The starting design is an antibody Fv modelled against two helices and a neighboring strand of an acylphosphatase from Methylocystaceae.

Target: MRRKALRIIVSGRVQGVGFRAFLAHAAARLELSGFARNRGQDEVETLVAGEATALEDFARLARHGPPGARVESYREEEASAAEAGEAGFVVAPSV

Starting design: VH: QVQLVQSGAEVKKPGSSVKVSCKASGGTIRKLFISWVRQAPGQGLEWMGGILPSLGITNYAQKFQGRVTITADESTSTAYMELSSLRSEDTAVYYCAREQRSSSGLDFWGQGTLVTVSS VL: DIQMTQSPSSLSASVGDRVTITCRASQSINTYLNWYQQKPGKAPKLLIYAASKLQSGVPSRFSGSGSGTDFTLTISSLQPEDFATYYCQQGMGGEYTFGQGTKVEIK

Predicted structure:
């Protein structure tokens, strides 16, 4: 399988609503590696790597977010798989 | 070719619940995003929510949060939408639809299920 | 949520006319914009996805354009079977929302 990576940034009502835990759950079930973290006061950043179809499912889930979230903006860009690490998905320190 | 076949029309009293089924034939729903959209008579389209059955992850429109439950049974390739505390303004045709993986476009629709709420 | 406003709400046109329907999002939705046709008594049919991509089986007289907040559906030469209501739908964030619809009537 070809391994790809995405960096995704969502903003809006995305902090304090379980967003990073939601992404970690999705990533585990989709067998994706990487991280999620808060950025500033209103963003969540996630970098994920894995199989292309799994990344599409993950991106779709990130656009909706968990219950209580309100995604007001979404952007994604290609990233290197090395940035995501080799195994596991973690909630990383805020920046 | 996956087809989505919905359960038949229902007449309900205010305060009750309705559960509409959406069966995929010719394939499985396991890795499909399934959305539910309704349309009141003479009105536009309103997205209610959706599910990715393989993960059991649901998303609901804010308007329906707390009244709608969307589920799936992979063994029967069937998705369900249950709407509770029905009122007359919930009278509508309820559609299930498959979402395209990368675009969020709803490219296959069930035939629709009319739910009429009247006393 | 992201509100979608279609214009016009209805129009009348003759067979062969060029028809343009616009859709405006209350905030940027990039290219996560889809167009549907709905005929009376039937489920909606996807015409255009990702703002400009033609769905399989849809006649080439249908086209879409735009990105960000302003989007257009064009029918280059209206046919009798194009009498229908057209909806835009954003699929970017939070919850999906539809425009209120544009009813196209054949003169």
């Amino acid at each position: 399988m070809r391994r790809k990576a995405l960096r995704i940034i969502v903003s809006g009502r995305v902090q304090g609503v379980g967003f990073r835990a939601f992404l970690a759950h999705a990533a585990a079930r989709l067998e994706l590696s990487g991280f999620a973290r808060n950025r500033g006061q209103d963003e969540v950043e996630t970098l994920v790597a894995g199989e292309a179809t799994a990344l599409e499912d993950f991106a779709r889930l990130a656009r909706h977010g968990p219950p209580g979230a309100r995604v007001e903006s979404y952007r994604e860009e290609e990233a290197s798989a090395a940035e995501a690490g080799e195994a596991g998905f973690v909630v990383a320190p805020s920046v | 070719q996956v087809q989505l076949v919905q359960s038949g029309a229902e007449v309900k009293k205010p305060g009750s619940s309705v559960k509409v089924s959406c069966k995929a034939s010719g394939g499985t729903i396991r890795k499909l995003f399934i959305s539910w959209v309704r349309q009141a008579p003479g009105q536009g389209l309103e997205w209610m929510g959706g599910i990715l059955p393989s993960l059991g992850i649901t998303n609901y429109a804010q308007k329906f949060q707390g009244r709608v439950t969307i589920t799936a049974d992979e063994s029967t390739s069937t998705a369900y939408m249950e709407l509770s505390s029905l009122r007359s303004e919930d009278t509508a045709v309820y559609y299930c639809a498959r979402e395209q993986r990368s675009s969020s476009g709803l490219d296959f629709w069930g035939q629709g299920t009319l739910v009429t709420v009247s006393s | 949520d992201i509100q979608m406003t279609q214009s016009p709400s209805s129009l009348s046109a003759s067979v062969g006319d060029r028809v343009t329907i616009t859709c405006r999002a209350s905030q940027s939705i990039n290219t996560y914009l889809n167009w549907y046709q709905q005929k009376p008594g039937k489920a909606p049919k996807l015409l255009i996805y990702a703002a400009s991509k033609l769905q399989s089986g849809v006649p080439s007289r249908f086209s879409g354009s735009g990105s960000g907040t302003d989007f257009t559906l064009t029918i280059s030469s209206l046919q009798p079977e194009d009498f229908a209501t057209y909806y835009c739908q954003q699929g970017m964030g939070g919850e999906y929302t539809f425009g209120q619809g544009t009813k196209v009537e054949i003169k």

Numbering runs sequentially along each chain; binder residues are marked heavy or light, and unmarked ones are the target's. The heavy chain covers the helices, from Phe22 and Leu30 to Asp57, Arg60 and Leu61. The light chain meets Arg63 and His64 and reaches the strand at Glu72. All structures and changes in binding here are computed, and none has been checked by experiment.

In the first trial, what follows from light tyrosine 32 to serine, glycine 94 to serine and tyrosine 96 to aspartate? Light Tyr32 rests against Arg63, light Tyr96 hydrogen-bonds to His64, and the light Gly94 backbone bonds to both.

Prediction: The design is far less likely to bind, by the model, and finds no reliable placement. Losing the rings or the glycine's flexibility could be responsible.

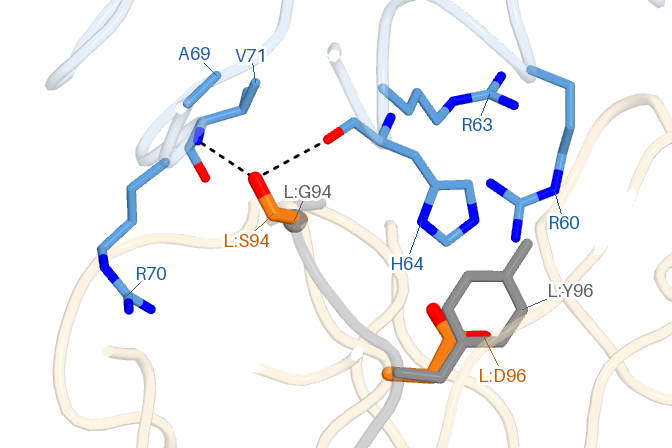
Light glycine 94 to serine and tyrosine 96 to aspartate, with old side chains gray, new ones orange, and target residues, including Arg63 and His64, blue. The close-ups each come from a single predicted structure, whose polar contacts are dashed; the text goes by what most predictions agree on, which may be fewer bonds.

What about heavy leucine 55 to asparagine alone? This CDR-H2 leucine lies against Arg29 and Leu30.

Prediction: The substitution is predicted to be very harmful, leaving the pose uncertain. A polar amide probably suits the greasy surface of Leu30 and the Arg29 stem poorly.

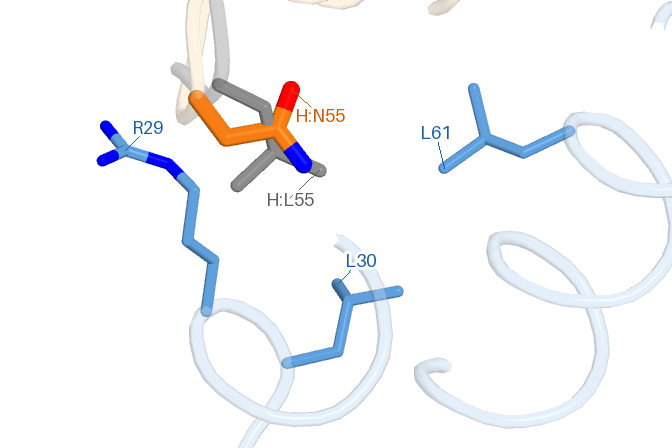
Heavy leucine 55 to asparagine, near Arg29, Leu30 and Leu61.

Suppose we combine heavy leucine 55 to isoleucine, heavy asparagine 59 to glutamine and light tyrosine 32 to asparagine? Heavy Asn59 hydrogen-bonds to Arg60 and the Gly65 backbone; the others touch Arg29, Leu30 and Arg63.

Prediction: By the model, binding is much less likely, with no trustworthy pose. Even conservative substitutions alter shape and reach, though none can be singled out.

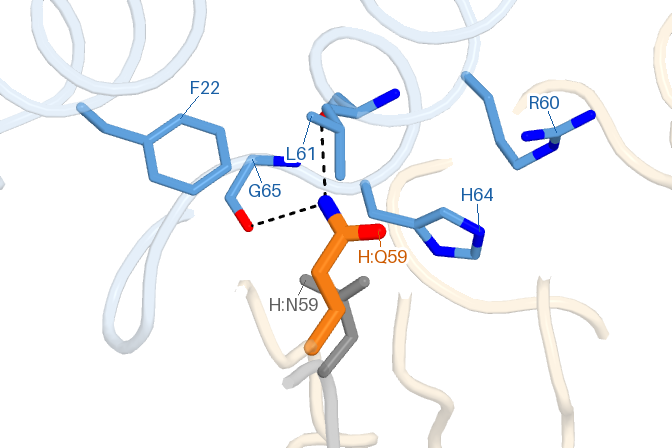
Heavy asparagine 59 to glutamine, near Arg60, His64 and Gly65.

How do light methionine 92 to tyrosine and glycine 93 to serine fare? In CDR-L3, the methionine's backbone bonds to Arg63, while the glycine only grazes Arg63 and Val71.

Prediction: The pair is predicted to be helpful and becomes the running best. Light Tyr92 keeps the Arg63 bond, lies over Ser73 and Tyr74, and bonds to the Tyr74 backbone; light Ser93 bonds to the Val71 backbone. Together they seem to extend the interface along the strand.

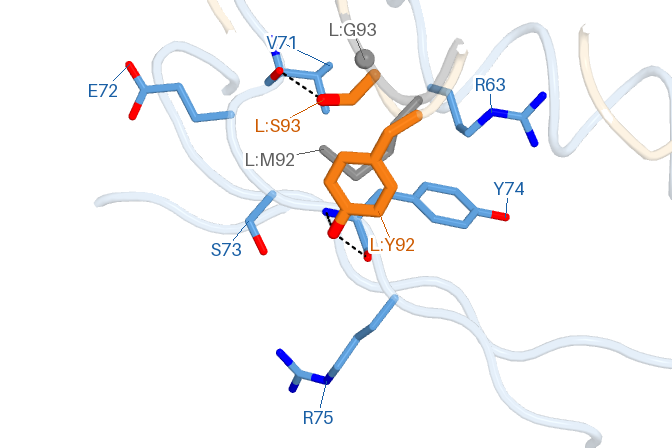
Light methionine 92 to tyrosine and glycine 93 to serine, beside Arg63 and Val71 through Arg75.

Does heavy leucine 52 to methionine matter? This CDR-H2 leucine touches Asp57.

Prediction: It is predicted to be harmless but no improvement, so the leucine stays. Methionine also reaches Leu61, apparently adding little.

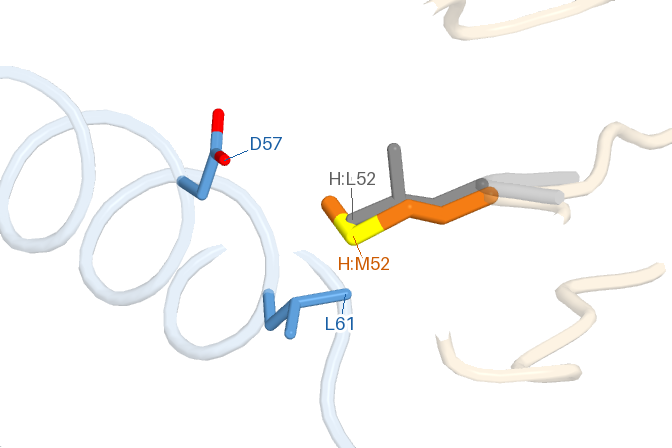
Heavy leucine 52 to methionine, near Asp57 and Leu61.

What comes of heavy phenylalanine 33 to threonine, heavy asparagine 59 to phenylalanine and light serine 93 to leucine? Heavy Phe33, in CDR-H1, leans on Arg60, heavy Asn59 meets His64 and Gly65, and light Ser93 holds Val71.

Prediction: This design is more likely to bind, by the model, and is the new running best. Heavy Thr33 loses touch with the target, but heavy Phe59 covers Arg60, Leu61 and His64, and light Leu93 spans Val71 to Ser73. Broader nonpolar contact may outweigh the hydrogen bonds surrendered.

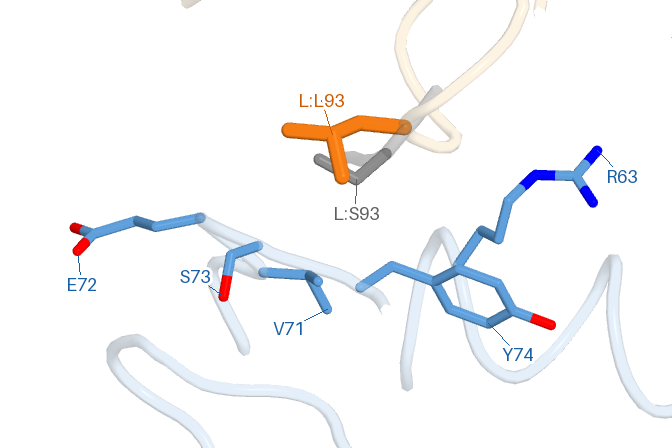
Light serine 93 to leucine, beside Arg63 and Val71 through Tyr74.

Can light tyrosine 32 to histidine change much? Here the CDR-L1 tyrosine only brushes Arg63, Tyr74 and Glu76.

Prediction: The substitution is predicted to be harmful and is dropped. Histidine skims only Arg63, and heavy Ser104 loses its bond to that arginine. The larger ring may help position Arg63, though such faint contacts explain little.

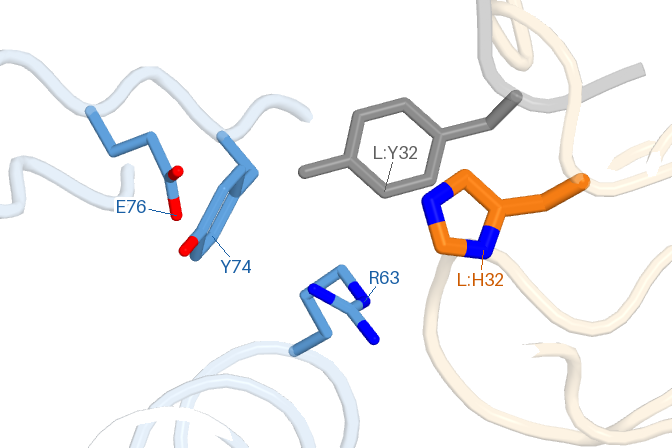
Light tyrosine 32 to histidine, near Arg63, Tyr74 and Glu76.

What happens with heavy threonine 28 to serine, heavy isoleucine 57 to leucine and light tyrosine 96 to histidine? Heavy Thr28 makes no lasting contact, heavy Ile57 touches Leu61, and light Tyr96 now lies against Arg60 and bonds to it.

Prediction: The set is predicted to be neutral, and the running best stands. Heavy Leu57 adds Phe22, light His96 keeps the Arg60 bond, and heavy Ser28 stays clear. The effects may be small or may cancel.

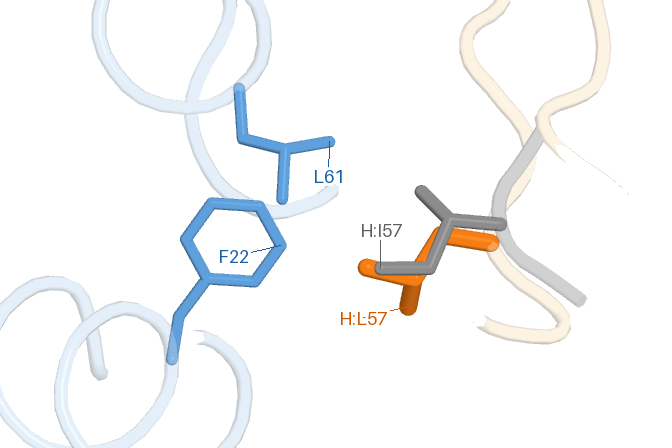
Heavy isoleucine 57 to leucine, near Phe22 and Leu61.

And heavy serine 54 to aspartate with heavy serine 102 to alanine? The first bonds to Arg29 through its backbone; the second, in CDR-H3, grazes Glu56.

Prediction: Binding is about as likely as before, by the model, and neither is kept. Both contacts persist, and the aspartate forms no salt bridge with Arg29, so its charge seems to go unused.

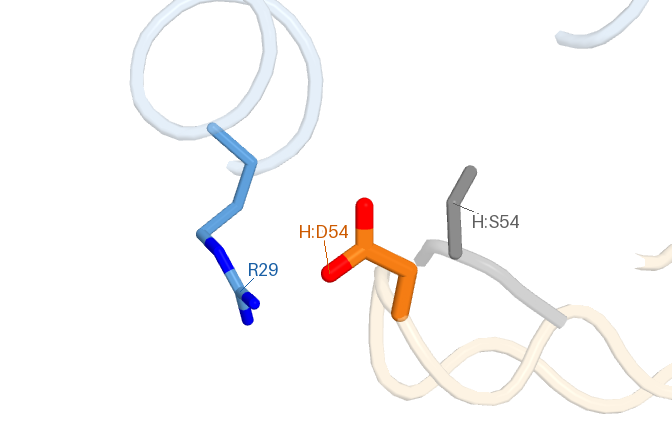
Heavy serine 54 to aspartate, near Arg29.

What does light glycine 91 to aspartate do? The glycine's backbone hydrogen-bonds to Arg63.

Prediction: It is predicted to be harmful and is set aside. The aspartate scarcely reaches Arg63, and the backbone bonds from light positions 91 and 94 to that arginine disappear. The acid probably disturbs the loop's fit.

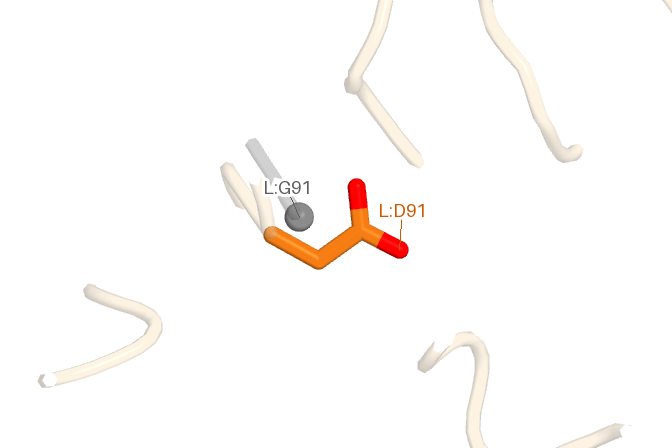
Light glycine 91 to aspartate, with no target residue near enough to draw.

How does light tyrosine 96 to histidine behave by itself? The tyrosine rests on Arg60 and bonds to it.

Prediction: Alone, it is predicted to be helpful, and it joins the running best. Histidine retains the hydrogen bond with less surface contact, which does not explain the gain. Perhaps the smaller ring fits more easily, and its earlier companions masked that.

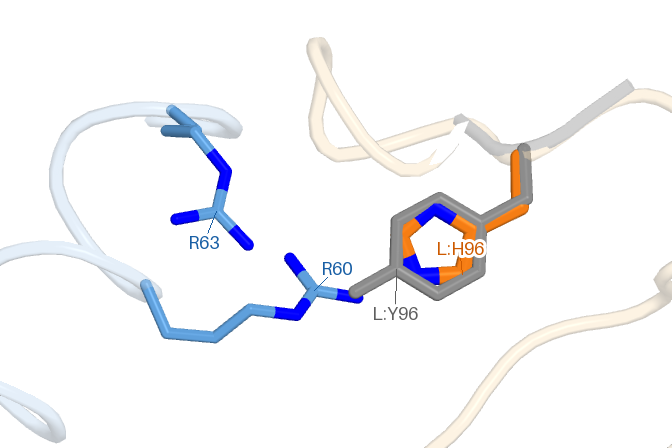
Light tyrosine 96 to histidine, near Arg60 and Arg63.

Where does light leucine 93 to histidine lead? The leucine lies along Val71, Glu72 and Ser73.

Prediction: The design is less likely to bind, by the model, so leucine remains. Histidine adds Arg63, Tyr74 and a bond to the Val71 backbone, but light Gln27 loses its bond to Glu72 and light Gly94 its bond to Arg60. The ring may gain contacts at its neighbors' expense.

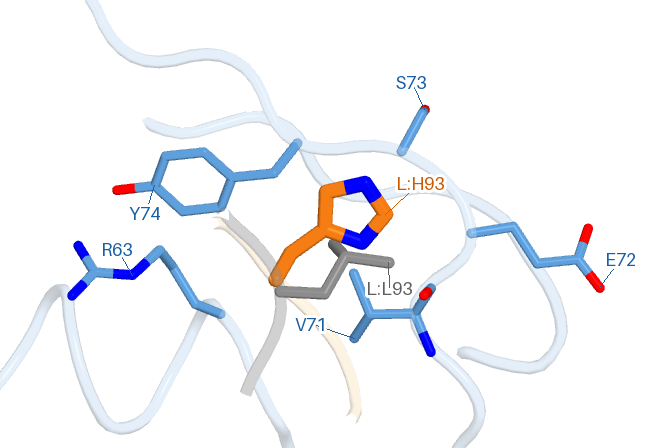
Light leucine 93 to histidine, beside Arg63 and Val71 through Tyr74.

What should we expect from heavy threonine 33 to phenylalanine, heavy isoleucine 57 to leucine and light glutamate 95 to proline? The threonine has no stable contact, the isoleucine here touches Phe22 and Leu61, and the glutamate brushes His64.

Prediction: Together they are predicted to be helpful, and all enter the running best. Heavy Phe33 covers Arg60 and His64, heavy Leu57 adds His25, and heavy Phe59 shifts toward Phe22, although heavy Glu99 loses its salt bridge to Arg60. Light Pro95 stays off the target and may stiffen its loop. The credit cannot be divided.

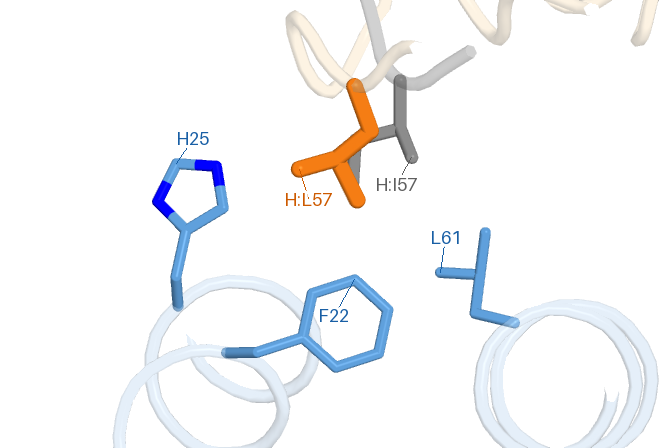
Heavy isoleucine 57 to leucine, near Phe22, His25 and Leu61.

What is the effect of light tyrosine 92 to arginine? The ring lies over Ser73 and Tyr74, and the residue bonds to the Tyr74 backbone.

Prediction: The substitution is predicted to be severely harmful and is rejected. Arginine bonds to Arg63 through its backbone and still bonds to Tyr74, but no longer lies snugly on the strand. The flat ring probably matters, and positive charge near Arg63 may add to the cost.

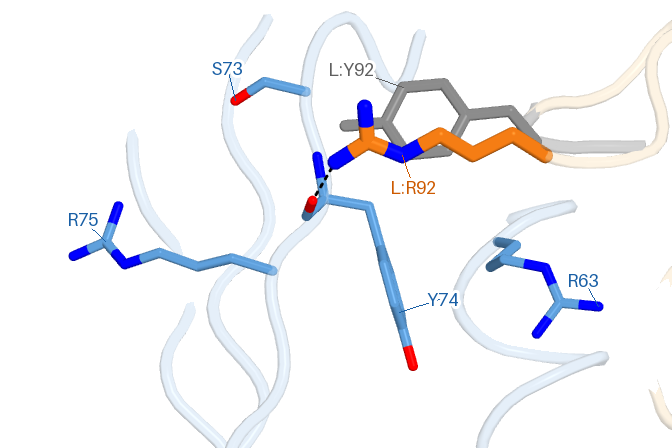
Light tyrosine 92 to arginine, near Arg63, Ser73, Tyr74 and Arg75.

How about heavy phenylalanine 33 to leucine? The ring sits against Arg60 and His64.

Prediction: By the model, this design is far less likely to bind, so phenylalanine stays. Leucine keeps only Arg60, while heavy Trp47 leaves His64 and heavy Phe59 leaves Phe22. The ring seems to support the present arrangement, although an earlier running best managed with threonine.

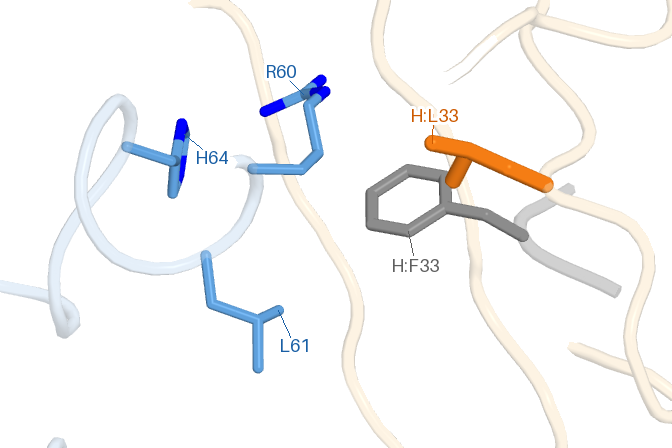
Heavy phenylalanine 33 to leucine, near Arg60, Leu61 and His64.

What results from heavy serine 103 to aspartate, light tyrosine 32 to aspartate and light tyrosine 92 to lysine? Heavy Ser103 grazes Arg63, light Tyr32 now rests against it, and light Tyr92 covers Ser73 and Tyr74.

Prediction: The combination is predicted to be very harmful and is discarded. Light Asp32 gains a salt bridge to Arg63, but heavy Asp103 makes no lasting contact and light Lys92 loses Ser73 and the Tyr74 bond. The bridge apparently cannot repay the combined losses.

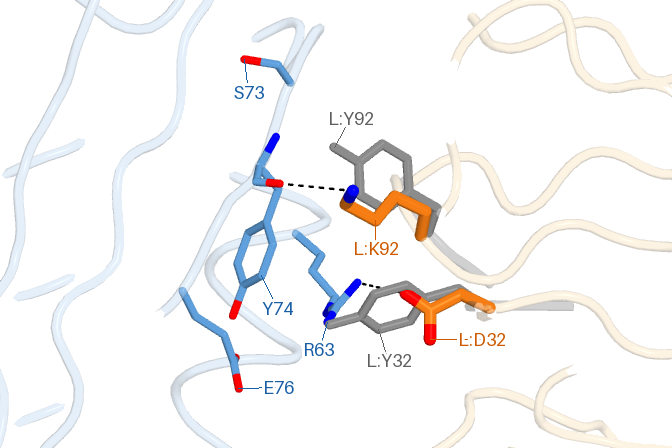
Light tyrosine 92 to lysine and tyrosine 32 to aspartate, near Arg63, Ser73, Tyr74 and Glu76.

What of heavy arginine 101 to tyrosine? This CDR-H3 arginine touches Glu56, forms a salt bridge with Asp57 and bonds to Arg63 through its backbone, while sitting near the like-charged Arg60.

Prediction: Binding becomes less likely, by the model, and arginine is retained. Tyrosine touches only Glu56, suggesting that pairing with Asp57 is worth the repulsion from Arg60.

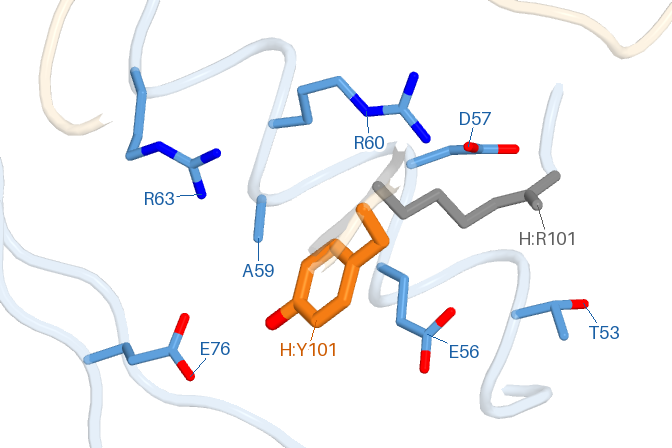
Heavy arginine 101 to tyrosine, near Glu56, Asp57, Arg60 and Arg63.

How do heavy serine 54 to threonine, light glycine 91 to valine and light tyrosine 92 to alanine play out? The first two use their backbones to bond to Arg29 and Arg63 respectively; the tyrosine covers Ser73 and Tyr74.

Prediction: The trial is predicted to be strongly harmful, leaving the running best unchanged. Both backbone bonds survive, but light Ala92 hardly reaches the strand. The missing ring is a plausible cause, though not isolated here.

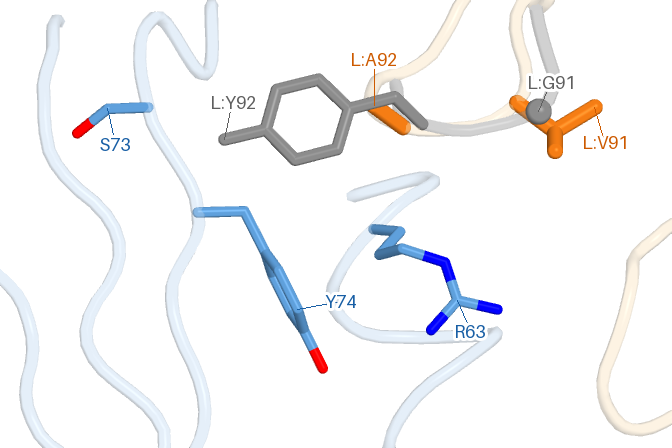
Light tyrosine 92 to alanine and glycine 91 to valine, near Arg63, Ser73 and Tyr74.

The best design overall is the one that introduces light Pro95, and it is far more likely to bind than the start, by the model. It also carries heavy Leu57 and Phe59 and light Tyr92, Leu93 and His96, with heavy Phe33 restored.

Final design: VH: QVQLVQSGAEVKKPGSSVKVSCKASGGTIRKLFISWVRQAPGQGLEWMGGILPSLGLTFYAQKFQGRVTITADESTSTAYMELSSLRSEDTAVYYCAREQRSSSGLDFWGQGTLVTVSS VL: DIQMTQSPSSLSASVGDRVTITCRASQSINTYLNWYQQKPGKAPKLLIYAASKLQSGVPSRFSGSGSGTDFTLTISSLQPEDFATYYCQQGYLGPHTFGQGTKVEIK

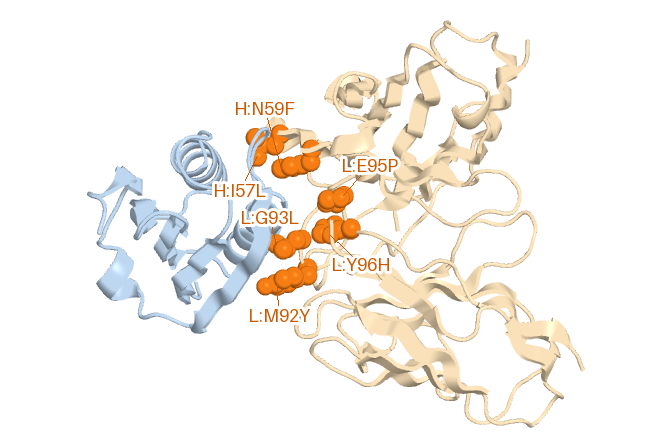
The final complex, with the target pale blue, the binder pale orange and side chains that differ from the start as orange spheres.

What does this target want? On the helices, the predictions favor leucines at heavy 55 and 57 and phenylalanines at heavy 33 and 59, covering Phe22, Leu30, Arg60, Leu61 and His64, though heavy 57 and 59 change only in combinations. They favor arginine at heavy 101 opposite Asp57 and histidine at light 96 beside His64. Around Arg63, they favor tyrosine at light 32 and backbone bonds from glycines at light 91 and 94. Along the strand, they favor tyrosine at light 92 and leucine at light 93.

They disfavor asparagine at heavy 55, leucine at heavy 33, histidine at light 32 or 93, and trading the light 92 ring for a charged or tiny side chain. Acids added near the target's arginines bring no predicted gain, and extra contacts are no guarantee of better predicted binding.